# Shaping a minibinder against a PadR family regulator

A tyrosine on one helix of the target, a PadR family transcriptional regulator, is the landmark of this site: its ring offers a packing surface and its hydroxyl a polar partner. The binder is a three-helix miniprotein of 69 residues.

Target sequence: MKKYNDTTYAILGILTTDCKSGYEVKQLIDKSLHHFWKISYGQIYPALKLIVEEGLAEVSPASSSGRSDKREYHLTEKGLETLREWLAKPLDQLPTERNEVLLKLFFGQYLSIEKKLVLLQDYERQLRIRFETYVSIEENIQELYPDEADAKYWLFTLDYGKRVAQAGIDWCVETSHLMKKEG

Starting binder sequence: EDLFQILERALVEEFPEIPKDEAQELFFLVFMRVFDENPDGDQDELLMMVYAESREELQEALEELEDNQ

Structure prediction before any mutation:
Amino acid sequence: MKKYNDTTYAILGILTTDCKSGYEVKQLIDKSLHHFWKISYGQIYPALKLIVEEGLAEVSPASSSGRSDKREYHLTEKGLETLREWLAKPLDQLPTERNEVLLKLFFGQYLSIEKKLVLLQDYERQLRIRFETYVSIEENIQELYPDEADAKYWLFTLDYGKRVAQAGIDWCVETSHLMKKEG
Amino acid sequence: EDLFQILERALVEEFPEIPKDEAQELFFLVFMRVFDENPDGDQDELLMMVYAESREELQEALEELEDNQ
Repeated sequence: MKKYNDTTYAILGILTTDCKSGYEVKQLIDKSLHHFWKISYGQIYPALKLIVEEGLAEVSPASSSGRSDKREYHLTEKGLETLREWLAKPLDQLPTERNEVLLKLFFGQYLSIEKKLVLLQDYERQLRIRFETYVSIEENIQELYPDEADAKYWLFTLDYGKRVAQAGIDWCVETSHLMKKEG
Repeated sequence: EDLFQILERALVEEFPEIPKDEAQELFFLVFMRVFDENPDGDQDELLMMVYAESREELQEALEELEDNQ
């Protein structure tokens, strides 16, 4: 049973890392999570507030600089247990994906062969850019977080993204080939 | 792209003299403070307030650097 929304669980999970402040949470989202999971940054504070109110984390002052300092968040035993329960829960169903390229191709008999080929060529080009973006993110993670124990799991998510992008590229190439033979 | 991201980017672009990471961190710290101080406030109104206060702080910081030179 899912007790909290996905943003709350994502942020709870980030608090298991070396991230202690809300700003460090935002930075980690930007550098490692954003490629597959969009989080509204305006929801970070409400999620942290809820996590503390629910007893899943405790907040403490970071320093005494005389300015308003960053709060530090530390998971409680209840918070870690809550996270573990959520992580262990299997999916009920595969996520539903929507792909406009596939939708347009589904009605492809109403497009000229040239326009169908352009559709696939443009999709292939964008997938190649996405692949290179994932390579860049992998390089940045390895450079910025060389000693972070969780980084290998973040790299697994990027490996998935690269494999999916490559499969899409391969599909574009083969399908374009098949359409040319029939036309 | 949400309002937070739009305003953060606008702030960073307005102050090219200030390192991007420093402006982003200030924006986030002001965001946390403003939302904490206004628990019943409208989110979009509070974000506009975050932007305005962050802008004022960066302007003051930049002026102090120039005066102490």

That tyrosine, target Tyr45, faces the binder's second helix, which also runs past target Tyr23. The first helix meets target Lys26 and Tyr41. All structures, and the effect of every sequence change, are computed predictions rather than measurements. Each round makes substitutions in the binder and is compared with the best design so far.

## The first two helices, along target Tyr23, Tyr41 and Gly42

Round 1 makes Gln24Asn/Phe28Tyr in the second helix. Gln24 only grazes target Tyr23, while Phe28 lies against target Gly22, Tyr23, Lys26 and Ile44. Computed binding goes down, and the variant has no reliable placement on the target. A hydroxyl may be unwelcome near target Ile44, though the two substitutions cannot be separated.

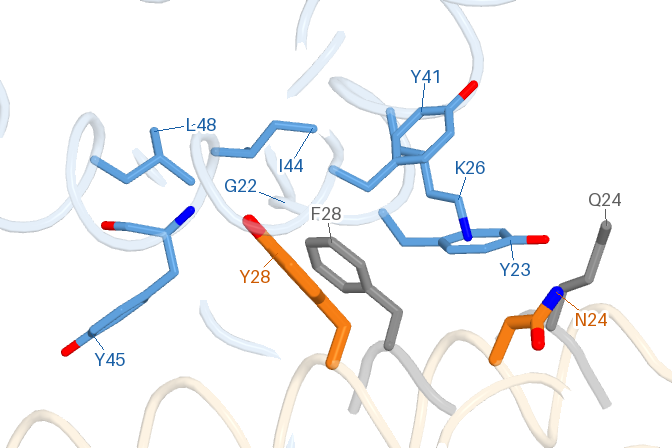
Gln24Asn/Phe28Tyr near target Tyr23, Lys26 and Ile44, with old side chains gray, new ones orange and target residues blue. In every panel, a dashed line is a polar contact in that particular model; only those that persist from model to model count as bonds in the text.

Round 2, Leu26Pro/Leu29Met, changes second-helix leucines that have no consistent contact with the target. The pair is predicted to destabilize the complex, leaving its geometry uncertain. Proline lacks the backbone hydrogen that a helix uses for bonding, so a distorted helix is one plausible cause.

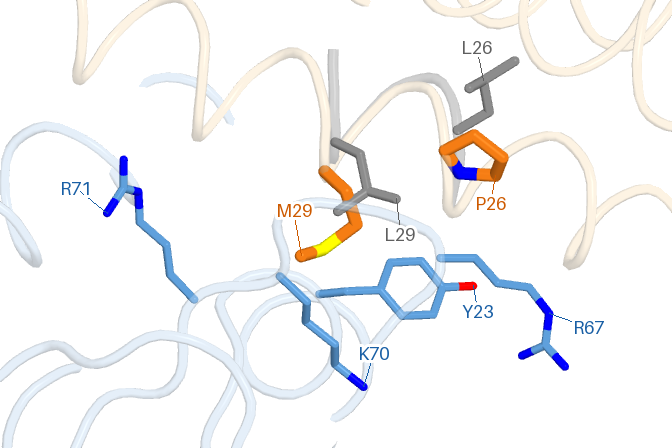
Leu26Pro/Leu29Met with target Tyr23, Arg67, Lys70 and Arg71.

In round 3, Phe4Ser replaces a first-helix ring that rests on target Lys26, Tyr41 and Gly42. Computed binding falls. The new contacts are unclear, but serine is probably too small and polar to cover this patch.

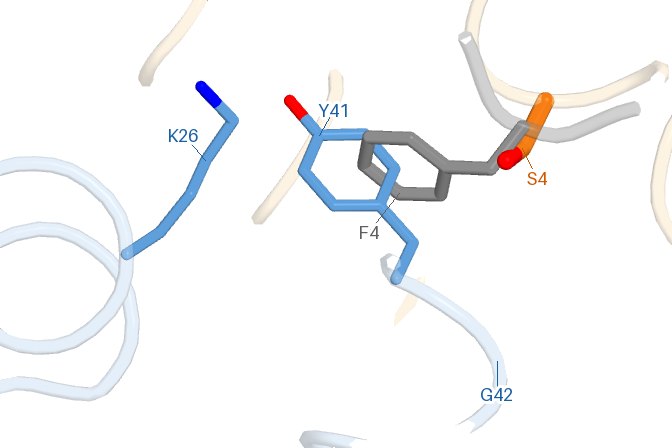
Phe4Ser beside target Lys26, Tyr41 and Gly42.

Round 4 tries Gln24Tyr, where the glutamine brushes target Tyr23. Predicted stability is about the same, and glutamine stays. The tyrosine makes equally marginal contact, which suggests that its ring adds little packing. Elsewhere, binder Asp2 loses its hydrogen bond to the backbone of target Tyr41.

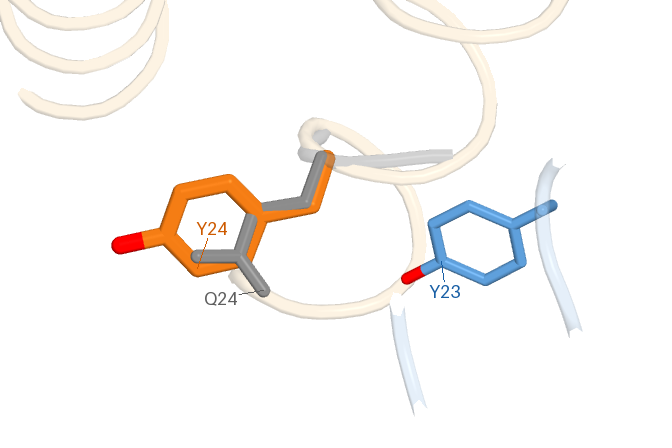
Gln24Tyr beside target Tyr23.

Round 5 combines Asp2Glu/Phe28Tyr. Asp2, in the loop before the first helix, hydrogen-bonds to target Ser40 and the Tyr41 backbone, and Phe28 occupies the patch by target Ile44. The complex is predicted to be less stable, with no dependable arrangement. Phe28Tyr is shared with round 1, which casts suspicion on it without isolating it.

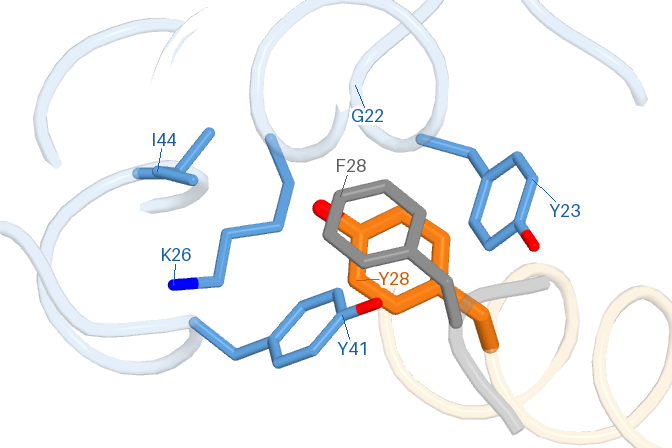
Phe28Tyr among target Gly22, Tyr23, Lys26, Tyr41 and Ile44.

Phe31Trp, in round 6, enlarges a second-helix ring that sits on target Gly42 and Tyr45. Computed binding drops, and the contacts cannot be assigned with confidence. The indole may be too bulky so close to the target's helix.

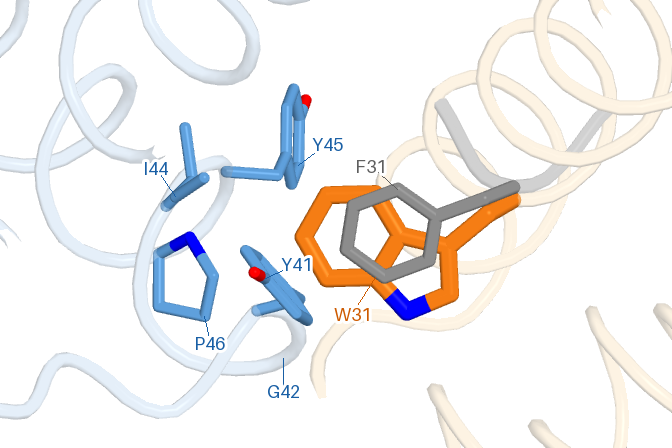
Phe31Trp near target Gly42, Tyr45 and Pro46.

Round 7 makes Gln5Met, at a first-helix position that leans on target Tyr41. Computed binding hardly moves, so the substitution is not kept. Methionine leans on the same ring, suggesting that either side chain can supply this contact. The hydrogen bond between binder Gln43 and target Gln43 disappears.

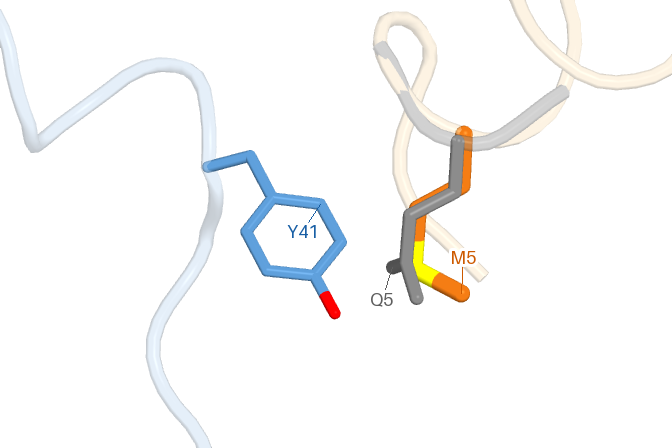
Gln5Met beside target Tyr41.

With Phe31Thr, round 8 puts a small, branched side chain in place of the ring on target Gly42 and Tyr45. This is predicted to destabilize the complex, and no clear binding mode emerges. Threonine offers less nonpolar surface and suits helices poorly, and either could account for the result.

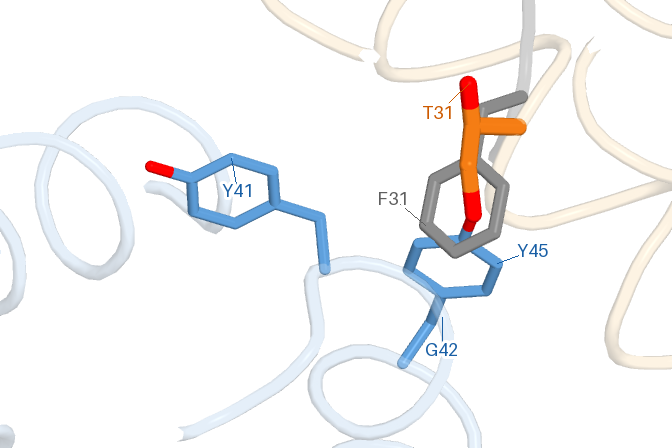
Phe31Thr near target Tyr41, Gly42 and Tyr45.

Round 9, Gln24Glu, turns the amide at the edge of target Tyr23 into a carboxylate. Computed binding goes up, making this the best design so far. Glu24 still only skims that tyrosine, so the contacts do not explain the gain. Longer-range attraction to basic target residues such as Lys26 is a possibility.

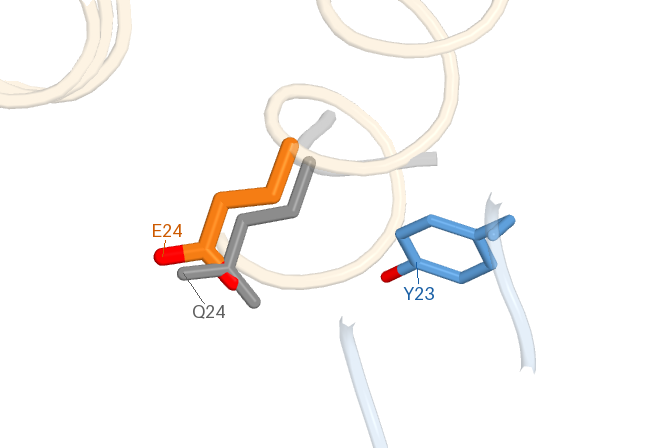
Gln24Glu beside target Tyr23.

## The surface around target Tyr45 and Arg71

Round 10 introduces Phe31Asn/Asp36Pro. Phe31 covers target Gly42 and Tyr45. Farther along the second helix, Asp36 packs against and hydrogen-bonds to target Tyr45 and forms a salt bridge with target Arg71. Computed binding falls steeply, with no trustworthy pose. Lost packing, lost charge and a proline in the helix could all contribute.

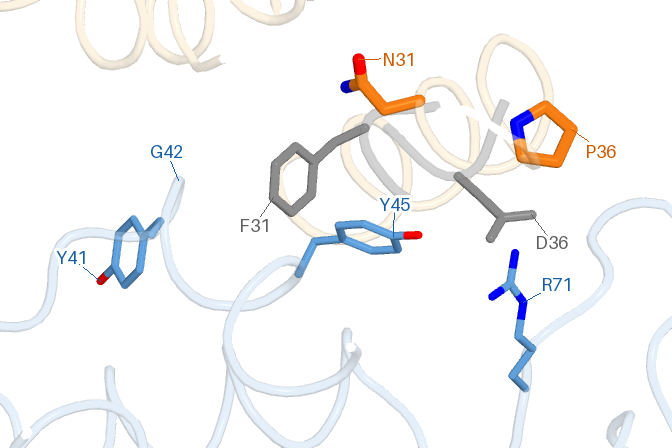
Phe31Asn/Asp36Pro laid onto the earlier design's pose, near target Gly42, Tyr45 and Arg71.

Round 11 makes Asp36Leu alone, replacing the carboxylate that links target Tyr45 and Arg71. The predicted destabilization is large. Although the variant cannot be placed reliably, the likely reason is that leucine can form neither the hydrogen bond nor the salt bridge.

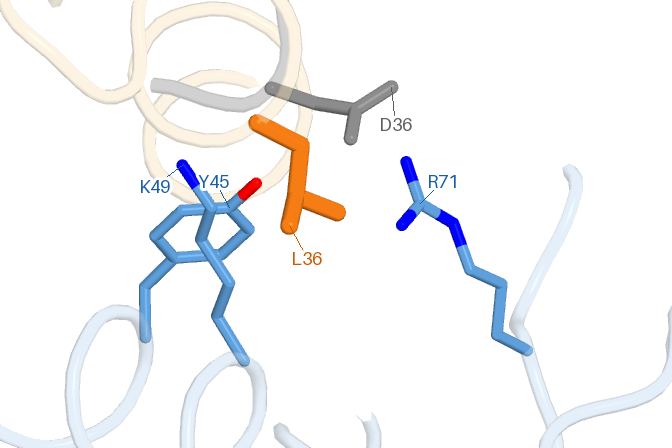
Asp36Leu overlaid on the earlier design's pose, with target Tyr45, Lys49 and Arg71.

In round 12, Phe28Asn/Phe31Glu exchanges the rings lying on target Tyr23, Ile44, Tyr45 and their neighbours for polar groups. Computed binding goes down sharply, and the interface is left undefined. Together the substitutions probably strip away much of its hydrophobic centre.

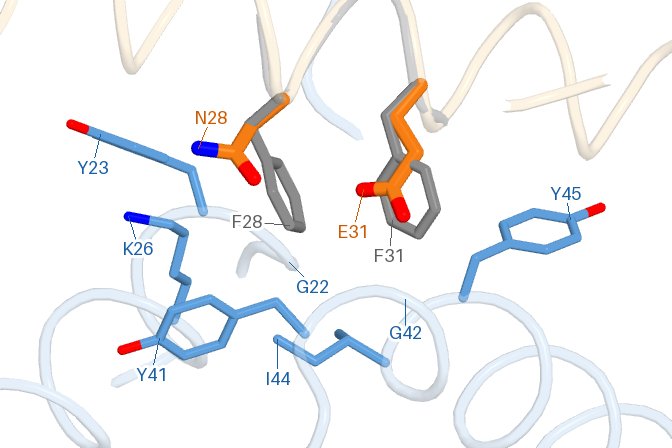
Phe28Asn/Phe31Glu set onto the earlier design's pose, by target Tyr23, Lys26, Ile44 and Tyr45.

Round 13 tests Asp36Asn, a neutral side chain of similar shape at the contact with target Tyr45 and Arg71. It is predicted to destabilize the complex, though less than leucine does. Its contacts are uncertain, but asparagine can still form hydrogen bonds, so the negative charge itself appears to matter.

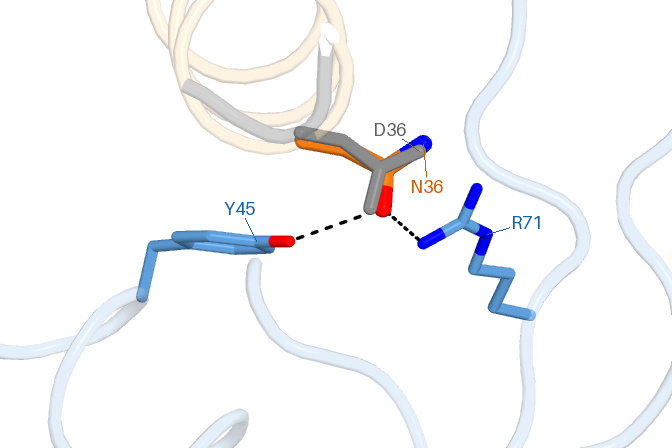
Asp36Asn beside target Tyr45 and Arg71.

Round 14 brings Phe4Tyr/Phe31Leu. Phe4 touches target Lys26, Tyr41 and Gly42, and Phe31 touches target Gly42 and Tyr45. The pair is predicted to stabilize the complex greatly, and both substitutions are carried forward with Glu24.

Tyr4 keeps target Lys26 and Tyr41, Leu31 keeps target Tyr45, and both leave Gly42. Binder Glu24, Met32 and Phe35 gain packing on target Tyr23, Arg71 and Pro46 respectively, while binder Asp2 loses its hydrogen bond to target Ser40. The smaller leucine may let the second helix settle closer, but neither substitution can be credited alone.

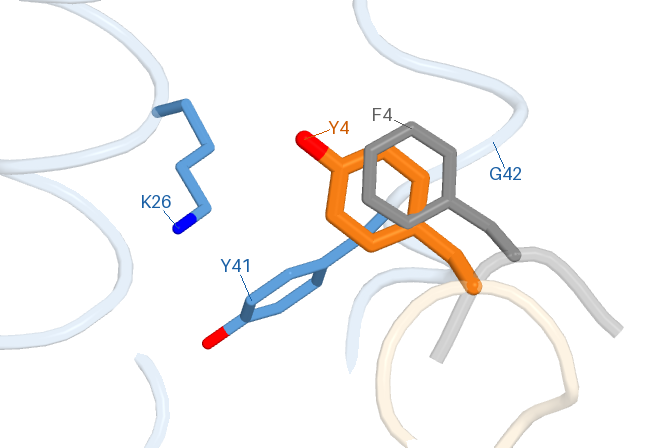
Phe4Tyr beside target Lys26, Tyr41 and Gly42.

Met32Leu, in round 15, alters a second-helix residue lying against target Tyr45 and Arg71. Computed binding drops a long way, and no pose is convincing. Branched leucine may lack the reach and flexibility that let methionine fit here.

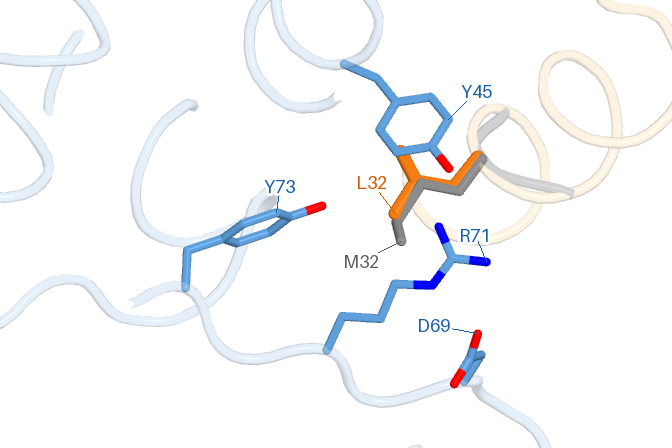
Met32Leu laid onto the earlier design's pose, among target Tyr45, Asp69, Arg71 and Tyr73.

Round 16 makes Glu24Trp/Met32Leu, changing the glutamate on target Tyr23 along with the methionine on target Tyr45 and Arg71. Strong destabilization is again predicted, with the binder's position unresolved. Met32Leu could account for this by itself, and tryptophan does not compensate.

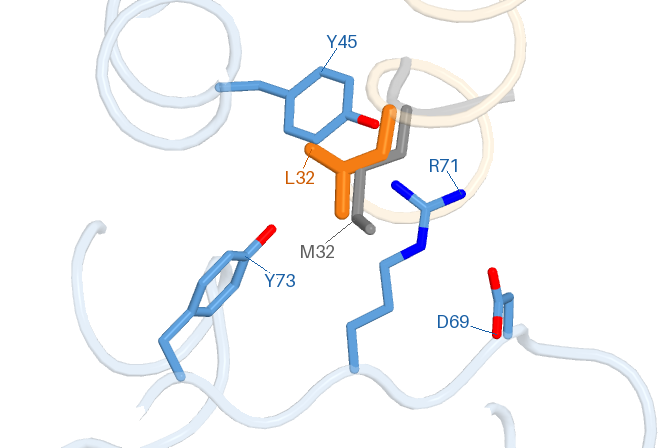
Met32Leu from the double variant, overlaid on the earlier design's pose with target Tyr45, Asp69, Arg71 and Tyr73.

## The target helix at Tyr41, Gly42 and Gln43

Round 17 moves to the third helix with Gln43Met/Asp67Ala. Binder Gln43 rests on target Gly42 and hydrogen-bonds to target Gln43, whereas Asp67 has no persistent target contact. Computed binding rises, and both substitutions join the best design so far. Met43 packs against target Gly42 and Gln43, and Ala67 still has no regular partner. Nonpolar packing may serve better here than a hydrogen bond that competes with water, although an indirect effect of Ala67 cannot be excluded.

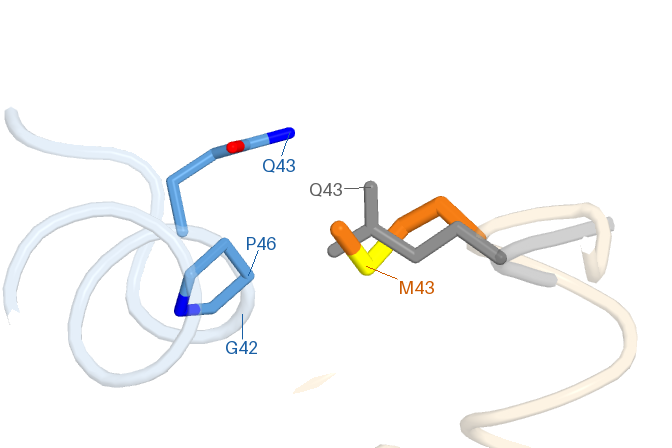
Binder Gln43Met beside target Gly42, Gln43 and Pro46.

Round 18 tries Tyr4Met/Leu31Tyr, where Tyr4 lies on target Lys26 and Tyr41 and Leu31 on target Tyr45. Computed binding goes down heavily, and neither substitution is kept. Met4 retains only target Tyr41. Tyr31 packs on target Tyr45 and hydrogen-bonds to the target backbone at Tyr41, Gly42 and Tyr45.

The surrounding contacts shift too. Binder Glu24 gains a salt bridge to target Lys26, binder Phe28 reaches target Tyr41, and binder Met32 trades target Arg71 for Tyr73. Binder Phe35 leaves target Pro46, and binder Asp36 loses a salt bridge to target Lys49. The new polar contacts may come at the cost of a less well seated second helix, though either substitution could be responsible.

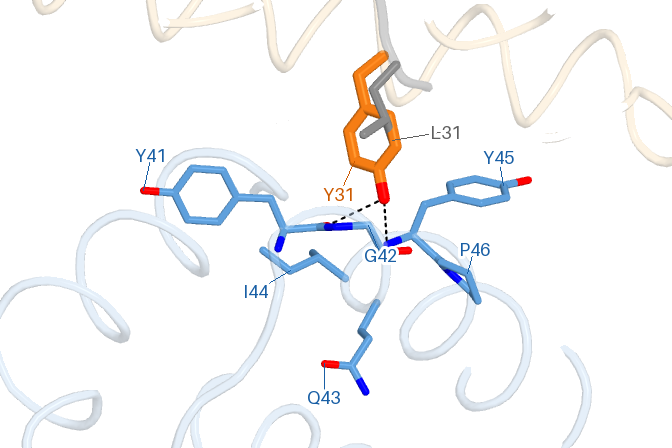
Leu31Tyr near target Tyr41, Gly42, Tyr45 and Pro46.

## The whole interface

The best design overall comes from round 17 and carries Phe4Tyr/Gln24Glu/Phe31Leu/Gln43Met/Asp67Ala. Its computed binding is far above that of the start, and its interface is predicted with confidence.

Final binder sequence: EDLYQILERALVEEFPEIPKDEAEELFFLVLMRVFDENPDGDMDELLMMVYAESREELQEALEELEANQ

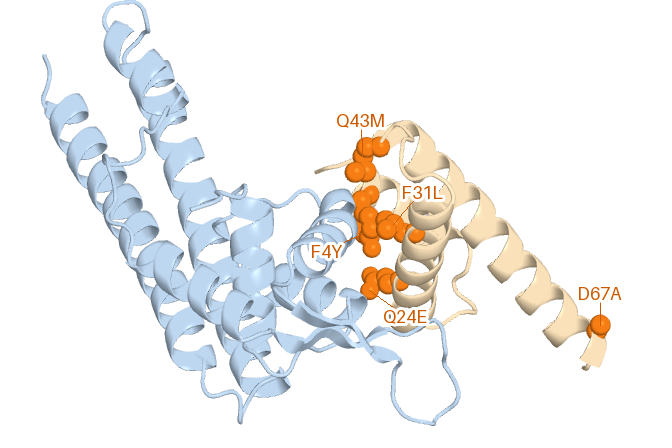
The final complex, with the target pale blue, the binder pale orange and side chains that differ from the start as orange spheres.

The predictions favor a hydrophobic face on the binder's second helix: Phe28 against target Tyr23 and Ile44, and a medium-sized Leu31, a flexible Met32 and Phe35 around target Tyr45. Acidic residues flank this face. Binder Asp36 engages target Tyr45, Lys49 and Arg71, and binder Glu24 hydrogen-bonds to target Tyr23 in the final model. On the other helices, they favor an aromatic ring at binder position 4, over target Lys26 and Tyr41, and methionine at 43, tested only together with Ala67.

The predictions argue against removing the charge at binder position 36, and against leucine at 32, serine at 4, and tryptophan or threonine at 31. On the weaker evidence of paired substitutions, they also disfavor polar groups at 28, tyrosine at 31 and proline in the second helix.